# Editing a minibinder against a DUF1840 protein

Target, a DUF1840 domain-containing protein from Pseudomonadota: MLVTFKCKACGNVLMFGDVARQMLSMMGHCENIPGALEAEEVPDALANLKAAAQKIHQDEQAMKNQGDNQQPETEVDDVGSLDYEPVVSLHTRATPLIEMLEIAARENCYVMWQEG

Starting minibinder, 63 residues: MSRAEAERLIRKYEREGVRMARRQGKSPEKFRRRVEANRDMLLEDDISEALRRAMIMHILARQ

In silico complex, binder last:
């Protein structure tokens, strides 16, 4: 399921429905789709989303640091990439929506979202 | 969708919201004023009937 976030002051932001619900939760909003934020709700939603995304980023960095202080040097036979699938963190996935909410807060605009 | 159809849907869901406002002990007159104040949002192009209803119910929930 694709969800589109829409704001008059900027371009649309698309994401899969599971990610969209996580963004809504991080904004402090119910996870209902479709839905909207009135303009006066946008500043608090923005602050919540930025704080939650930053906490996730910090927690991910802390977990990496617990494992090892130094990456071991490896001699690889050119197959490391076959064993990895890229993982995009929720912090990175939140960036386009954070940018939309920053514009909406500045322009005093509502934001809406719907499937499709 | 025509503007006339969008306005018909807004009136439909406003009436539903008025009934809910009364059941919840919320002012129907205040609710109607807030629906009118959000006319631009409710008349946006390329939005679903479900989103129009969700916006009106969100307005009521915030009251």
């Amino acid at each position: 399921m694709l969800v589109t976030f829409k704001c008059k002051a900027c371009g649309n932001v698309l994401m899969f429905g599971d990610v969209a619900r996580q963004m809504l939760s991080m904004m402090g909003h119910c996870e209902n789709i479709p839905g909207a934020l009135e303009a006066e709700e946008v500043p608090d939603a923005l602050a919540n989303l930025k704080a939650a995304a930053q906490k996730i980023h910090q927690d991910e960095q802390a977990m990496k640091n617990q494992g090892d202080n130094q990456q071991p040097e490896t001699e690889v036979d050119d197959v490391g990439s076959l064993d990895y699938e890229p993982v995009v963190s929720l912090h990175t996935r939140a960036t386009p929506l954070i940018e939309m909410l920053e514009i909406a807060a500045r322009e005093n605009c509502y934001v809406m979202w719907q499937e499709g | 969708m025509s503007r006339a159809e969008a306005e018909r849907l807004i009136r439909k869901y406003e009436r539903e919201g008025v009934r809910m406002a009364r059941r919840q002990g919320k002012s129907p007159e205040k609710f109607r004023r807030r629906v009118e104040a959000n006319r631009d949002m409710l008349l946006e192009d390329d939005i679903s009937e479900a989103l129009r209803r969700a916006m009106i119910m969100h307005i009521l929930a915030r009251q």

The target's site spans strand residues K6, G35, A36, L37, M112 and Q114, loop residues C7, K8, H29, P34, E38 and Y110, and helical residues E40 and E41. The binder meets it with helix 2, helix 3 and the loop between them.

All structures and outcomes here are computed, and none has been confirmed by experiment. Each variant is made from and compared with the parent, the best design so far, which is initially the starting sequence.

## S48N + L51W + R62H

The binder's S48 hydrogen-bonds to target Q114, L51 rests against target P34, G35, M112 and Q114, and R62 forms salt bridges with target E38 and E41. What are these edits likely to do to binding?

Prediction: Likely diminish it greatly. The variant cannot be placed reliably on the target. Tryptophan may be too bulky and histidine may give up the charge pairing, but their effects cannot be separated.

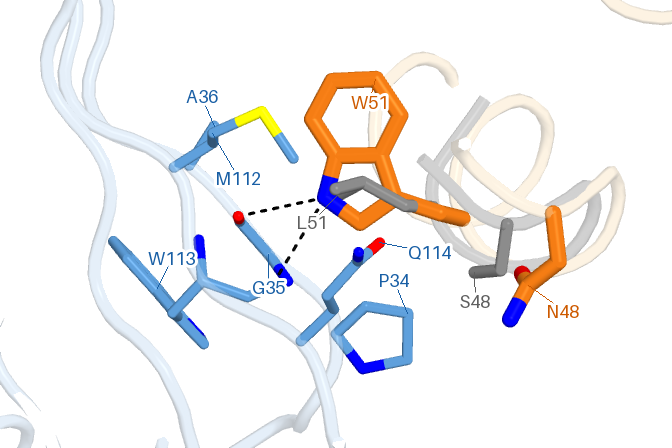
L51W and S48N near target P34, M112 and Q114, with old side chains gray, new ones orange and target residues blue. In every panel, a dashed line is a polar contact in that particular model; the description keeps to bonds found in a majority of the models.

## I47F + L51V + H58M

Loop residue I47 grazes target K6, M112 and Q114. In helix 3, L51 covers the patch around target P34, and H58 hydrogen-bonds to target E41 and the target's A36 backbone. Do these edits give better predicted affinity than the parent has?

Prediction: No, much poorer affinity. No trustworthy binding arrangement emerges. Methionine cannot reproduce histidine's hydrogen bonds, which is one possible cause.

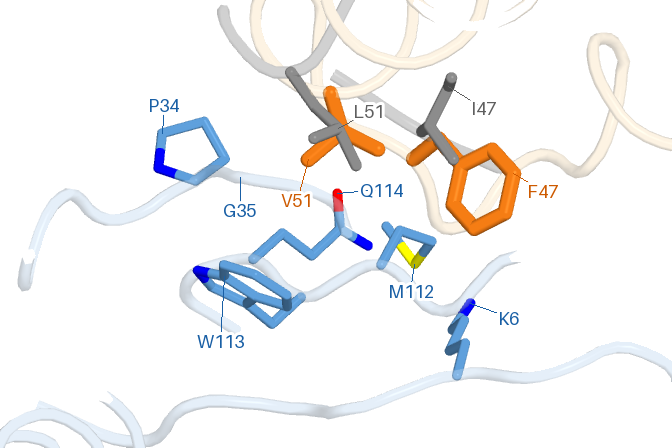
L51V and I47F with target K6, P34, M112 and Q114.

## E44A + L51V + M57I

Loop residue E44 lies against target K8, Y110 and M112, hydrogen-bonding to the tyrosine. L51 sits on the target's P34 patch, while M57 makes no lasting contact. How do these edits affect the computed favourability of binding?

Prediction: It goes down sharply. The binder's position is uncertain. Trimming two contacting side chains together may loosen the fit, though no single edit can be blamed.

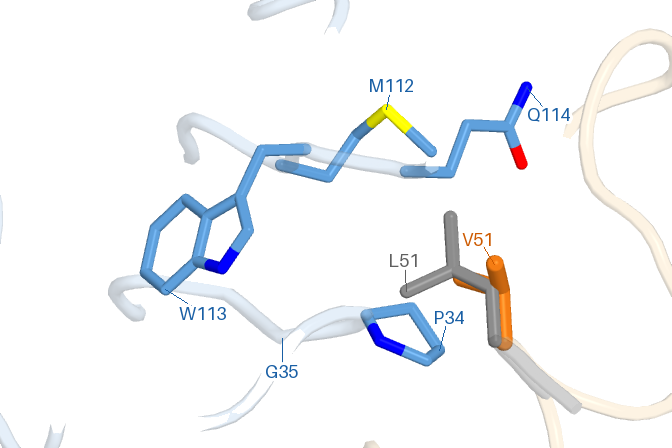
L51V beside target P34, G35, M112 and Q114.

## M41S + A54E + H58R

M41 in helix 2 leans on target Y110. In helix 3, A54 meets target P34 and H58 bonds to target A36 and E41. What is this combination likely to do to binding?

Prediction: Likely weaken it severely. There is no dependable complex to inspect. Plausibly, serine sacrifices nonpolar contact, glutamate puts charge against a proline ring, or arginine overshoots histidine's partners.

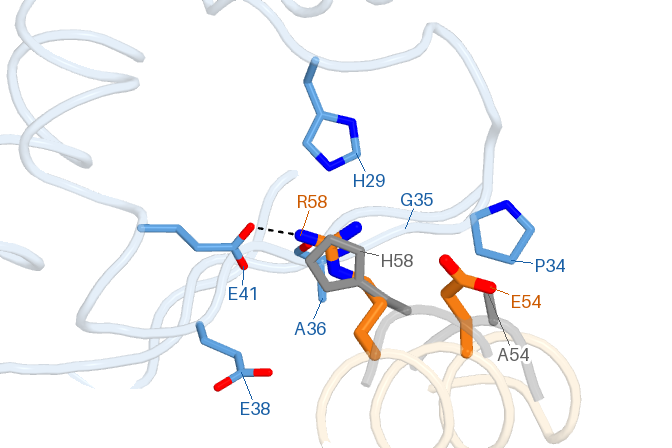
H58R and A54E with target P34, A36, E38 and E41.

## S48Q + I59Y

S48 holds target Q114 through hydrogen bonds, including a backbone one, and I59 in helix 3 only brushes target E38. Is this variant expected to have better affinity than the parent?

Prediction: No, far poorer affinity. Its placement is unresolved. Both replacements are larger, so crowding is a reasonable guess.

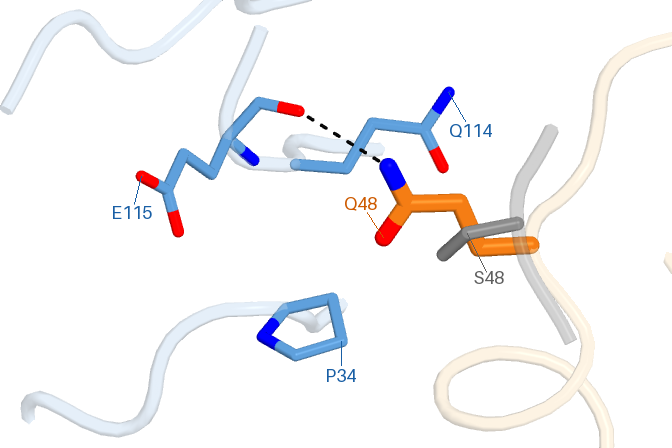
S48Q near target P34, Q114 and E115.

## L51M

The branched side chain of L51 nestles against target P34, G35, M112 and Q114. How does methionine here affect the modelled thermodynamic favourability of binding?

Prediction: It falls steeply. No clear binding mode remains. Since methionine is also hydrophobic, the result suggests that shape matters here and that a longer, more flexible chain fits poorly.

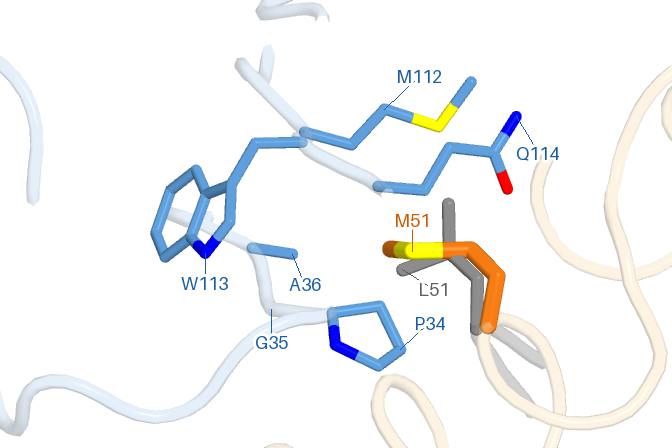
L51M among target P34, G35, A36, M112 and Q114.

## D40N + R62V

D40 in helix 2 skims target Y110, while R62, near the end of helix 3, pairs with target E38 and E41. What is removing both charges likely to do to binding?

Prediction: Likely reduce it greatly. The new contacts cannot be read with confidence. Valine cannot form salt bridges, making R62V the likelier cause, although it is not tested alone.

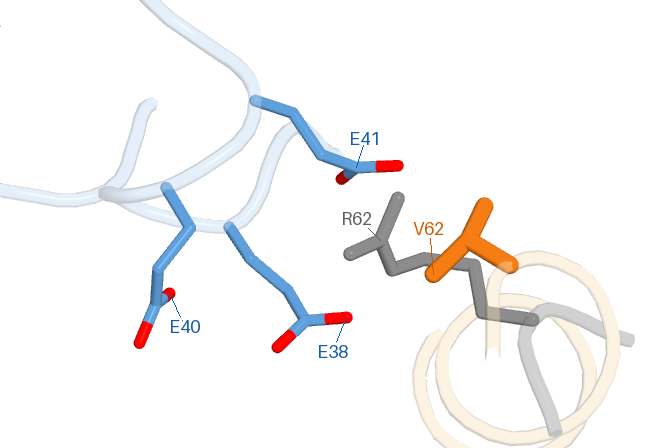
R62V with target E38, E40 and E41.

## L51A

L51 spans target P34, G35, M112 and Q114, and this edit cuts its side chain to a methyl group. Does that give better predicted affinity than the parent has?

Prediction: No, poorer affinity, though the drop is smaller than with methionine. The docking is uncertain. In this parent, leucine probably supplies packing that alanine cannot replace.

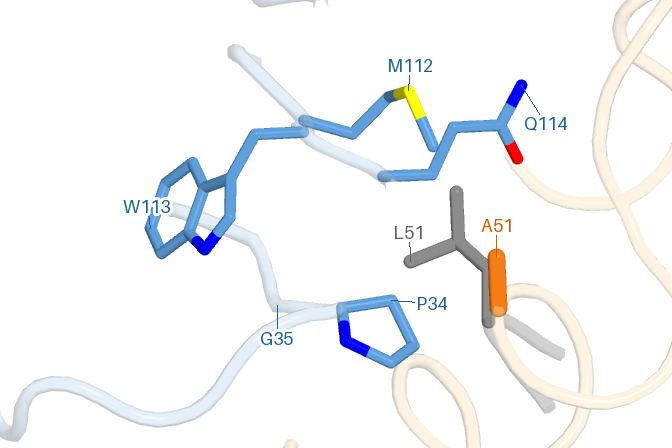
L51A beside target P34, G35, M112 and Q114.

## H58E

H58 presses against target E41 and hydrogen-bonds both to it and to the backbone of target A36. How does glutamate here affect the computed favourability of binding?

Prediction: It goes down a long way. The binder finds no convincing position. The edit probably removes a hydrogen-bond donor while placing negative charge beside the target's acidic E38 and E41.

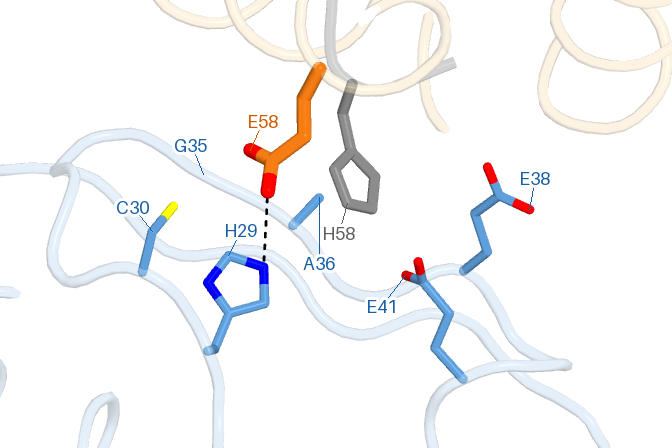
H58E with target H29, A36, E38 and E41.

## M41S + L51N + M55W

M41 touches target Y110, L51 covers the target's P34 patch, and M55 in helix 3 rests on target A36. What are these edits likely to do to binding?

Prediction: Likely diminish it greatly, so the starting design is still the parent. No reliable interface forms. Two nonpolar side chains turn polar and another grows much larger, and any of these changes could contribute.

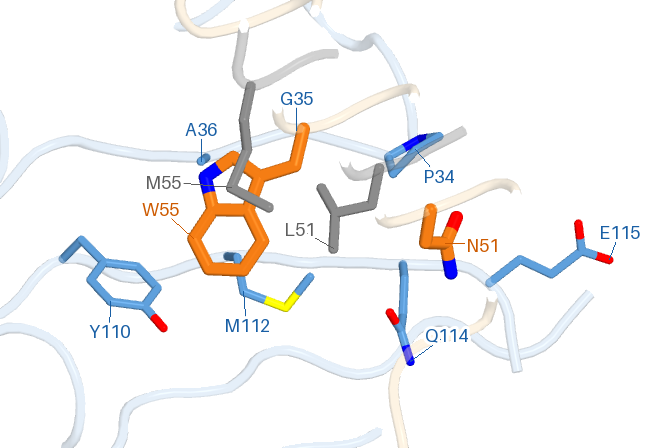
L51N and M55W near target P34, A36, Y110 and M112.

## M55A

M55 points its long side chain at A36 in a target strand. Does alanine here give better predicted affinity than the parent has?

Prediction: Yes, much better affinity, and this variant becomes the parent. A55 only lightly touches target A36 and M112, but contacts appear elsewhere: N38 meets target E38, M41 reaches target M112, and E44 forms a salt bridge with target K8. Methionine may have been propping the surfaces apart, so that removing it lets helix 2 and the loop settle closer.

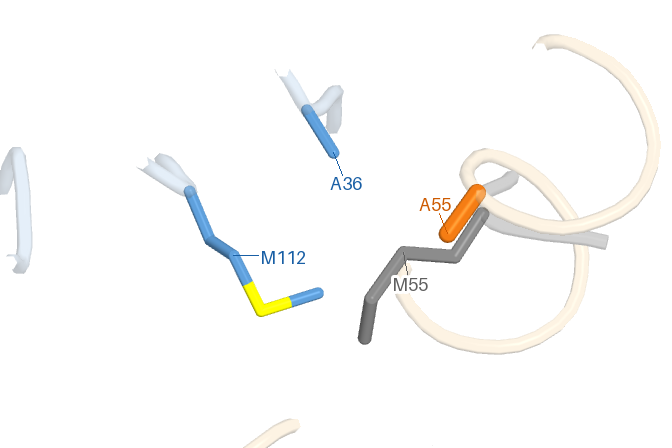
M55A with target A36 and M112.

## E44D + D46G + L51A

E44 engages target K8, Y110 and M112, D46 makes a backbone hydrogen bond to target Q114, and L51 still covers the target's P34 patch. How does shortening all three affect the modelled favourability of binding?

Prediction: It goes down. D44 keeps only target Y110, and A51 only target P34. G46 retains its backbone bond, but D45 loses its own to target K6. The shorter side chains seem to leave a thinner interface, and glycine may also loosen the loop.

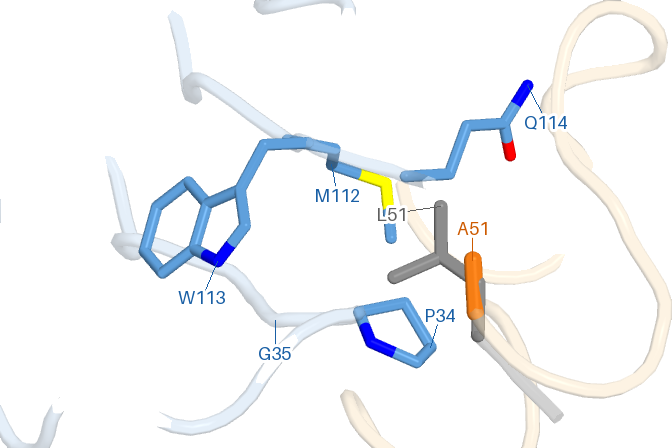
L51A near target P34, G35, M112 and Q114.

## R11E

R11 sits in helix 1 and has no persistent contact with the target. What is reversing its charge likely to do to binding?

Prediction: Likely nothing, and the edit is not kept. E11 also stays clear of the target, which probably explains the tolerance. N38 stops packing against target E38, at no evident cost.

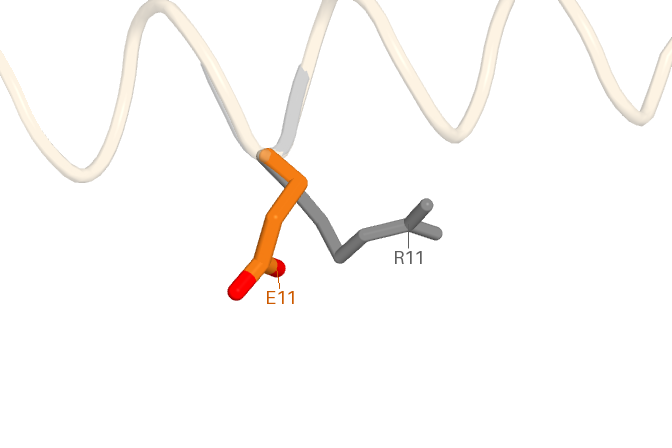
R11E, with no target residue near enough to draw.

## A6K + E44A

The binder's A6 in helix 1 makes no stable contact. E44 lies against target M112, pairs with target K8 and hydrogen-bonds to target Y110. Do these edits give better expected affinity than the parent has?

Prediction: Yes, better affinity, and both carry forward. The new lysine does not engage the target, and A44 just grazes target Y110 and M112. Target K6 gains packing from I47 but loses its backbone bond with D45. These contacts do not clearly explain the gain or show which edit supplies it, though the salt bridge appears dispensable.

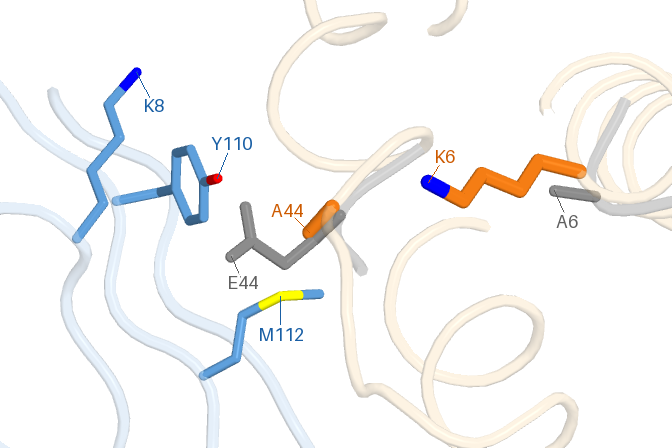
E44A and A6K, shown with target K8, Y110 and M112.

## A44E + L51A + R52I

A44 has only glancing contact with target Y110 and M112. L51 lies on target P34, G35, M112 and Q114, while its neighbour R52 has no regular target partner. How do these edits affect the computed favourability of binding?

Prediction: It goes up, and this variant becomes the parent. The restored E44 rests on target K6 and hydrogen-bonds to target Y110, A51 touches target P34 and Q114, and I52 stays out of steady contact. D40 now meets target K8, M41 reaches target A36, and D45 regains its backbone bond to target K6. Meanwhile I47 lets go of target K6, and R62 of target E40.

L51A fares worse both alone in the starting design and alongside E44D + D46G, so its effect probably depends on its surroundings. The binder may be seated a little differently here, but no one edit can take the credit.

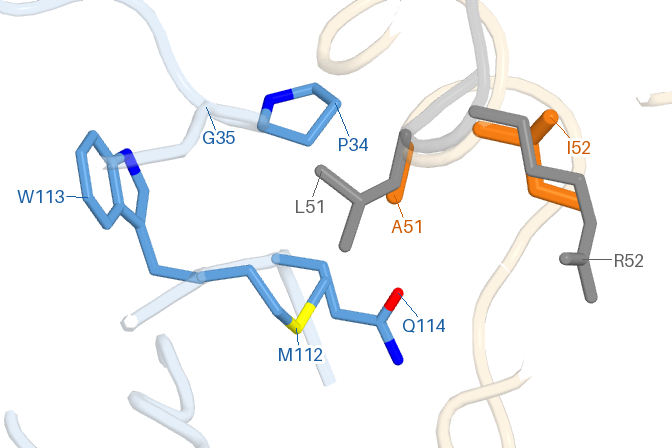
L51A and R52I with target P34, G35, M112 and Q114.

## R34Q + H58D + R62Y

R34 in helix 2 forms a salt bridge with target E38, H58 bonds to target A36 and E41, and R62 pairs with both of those glutamates. What are these edits likely to do to binding?

Prediction: Likely weaken it drastically. The complex has no well-defined arrangement. Removing two positive charges and adding a negative one probably makes the binder a poor match for this acidic region.

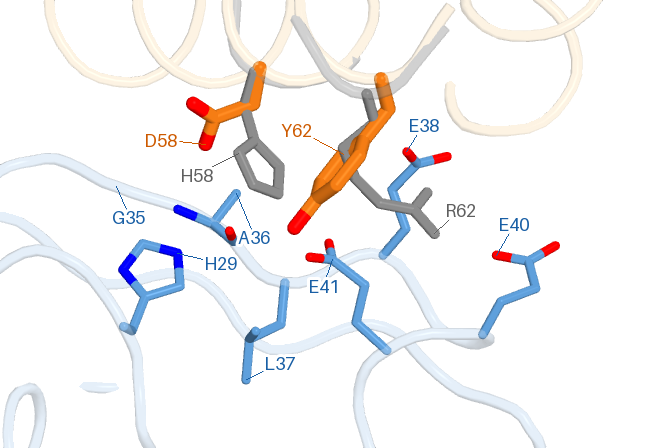
R62Y and H58D, overlaid on the parent's pose, near target A36, E38, E40 and E41.

## N38Y + D46E + S48T

N38 in helix 2 touches and hydrogen-bonds to target E38, while D46 and S48 in the loop bond to target Q114. Does enlarging all three give better predicted affinity than the parent has?

Prediction: No, much poorer affinity. E46 and T48 keep the bonds to target Q114. Y38 lies against target E38 and Y110 and hydrogen-bonds to target E40 and the target's A39 backbone, and E44 gains packing with target Y110. However, D40 loses its packing against target K8, and I59 against target E38. The tyrosine may shift the binder, but the contacts do not readily account for so large a drop.

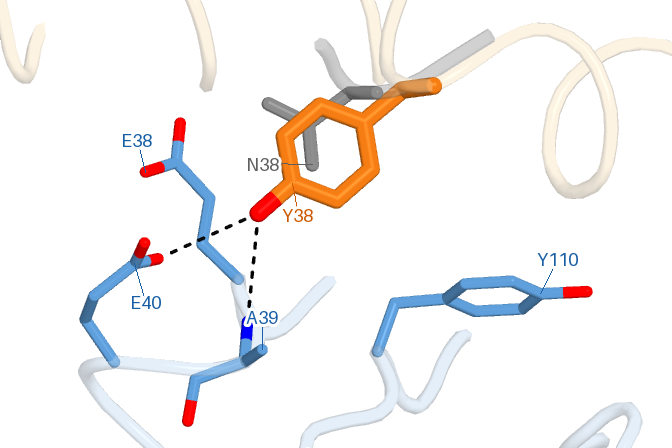
N38Y among target E38, A39, E40 and Y110.

## R62L

R62 lies along target E38 and E41 and forms salt bridges with both. How does leucine here affect the modelled thermodynamic favourability of binding?

Prediction: It goes down sharply, and the parent stands. L62 still touches both glutamates, but the salt bridges are gone, as is D40's packing against target K8. With local packing preserved, the missing positive charge is the likeliest cause.

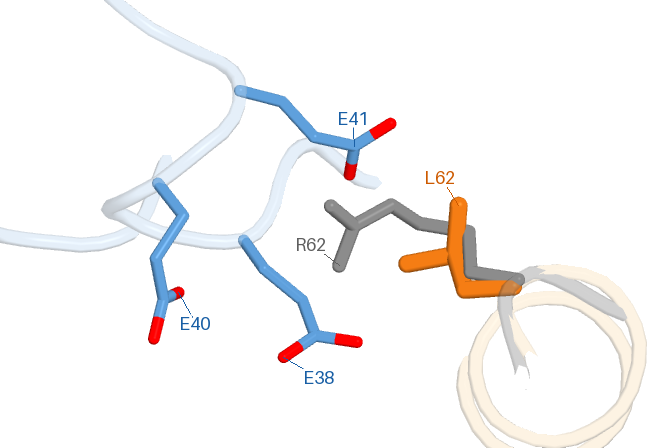
R62L beside target E38, E40 and E41.

## The best design: A6K + L51A + R52I + M55A

Final sequence: MSRAEKERLIRKYEREGVRMARRQGKSPEKFRRRVEANRDMLLEDDISEAAIRAAIMHILARQ

This design is predicted to bind far better than the start, and its interface is modelled with confidence. Position 44 has returned to its original glutamate.

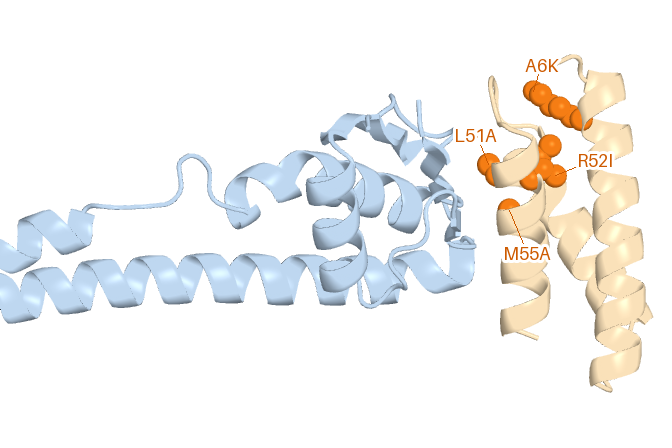
The whole final complex, with the target pale blue, the binder pale orange and side chains that differ from the start as orange spheres.

## What this target wants from a binder

At the target's acidic E38 and E41, the predictions favour positive charge and hydrogen-bond donors. Single edits support arginine at binder position 62 and histidine at 58, which also reaches the target's A36 backbone. R34 and N38 add contacts to target E38, though neither is tested alone.

Across target P34, A36, Y110 and M112, they favour a close nonpolar fit, with methionine at binder position 41 and small side chains on helix 3. Alanine at 55 gives the clearest gain, next to A54 on target P34. Position 51 takes leucine or, in the final context, alanine.

In the loop, the favoured design keeps backbone hydrogen bonds from D45 to target K6 and from D46 and a small, polar S48 to target Q114. Position 44 can hold glutamate or alanine.

The predictions argue against long or bulky side chains at 51 and 55, negative charge at 58, and loss of the arginine at 62. Larger residues at 48 also fare poorly, though always in company with other edits.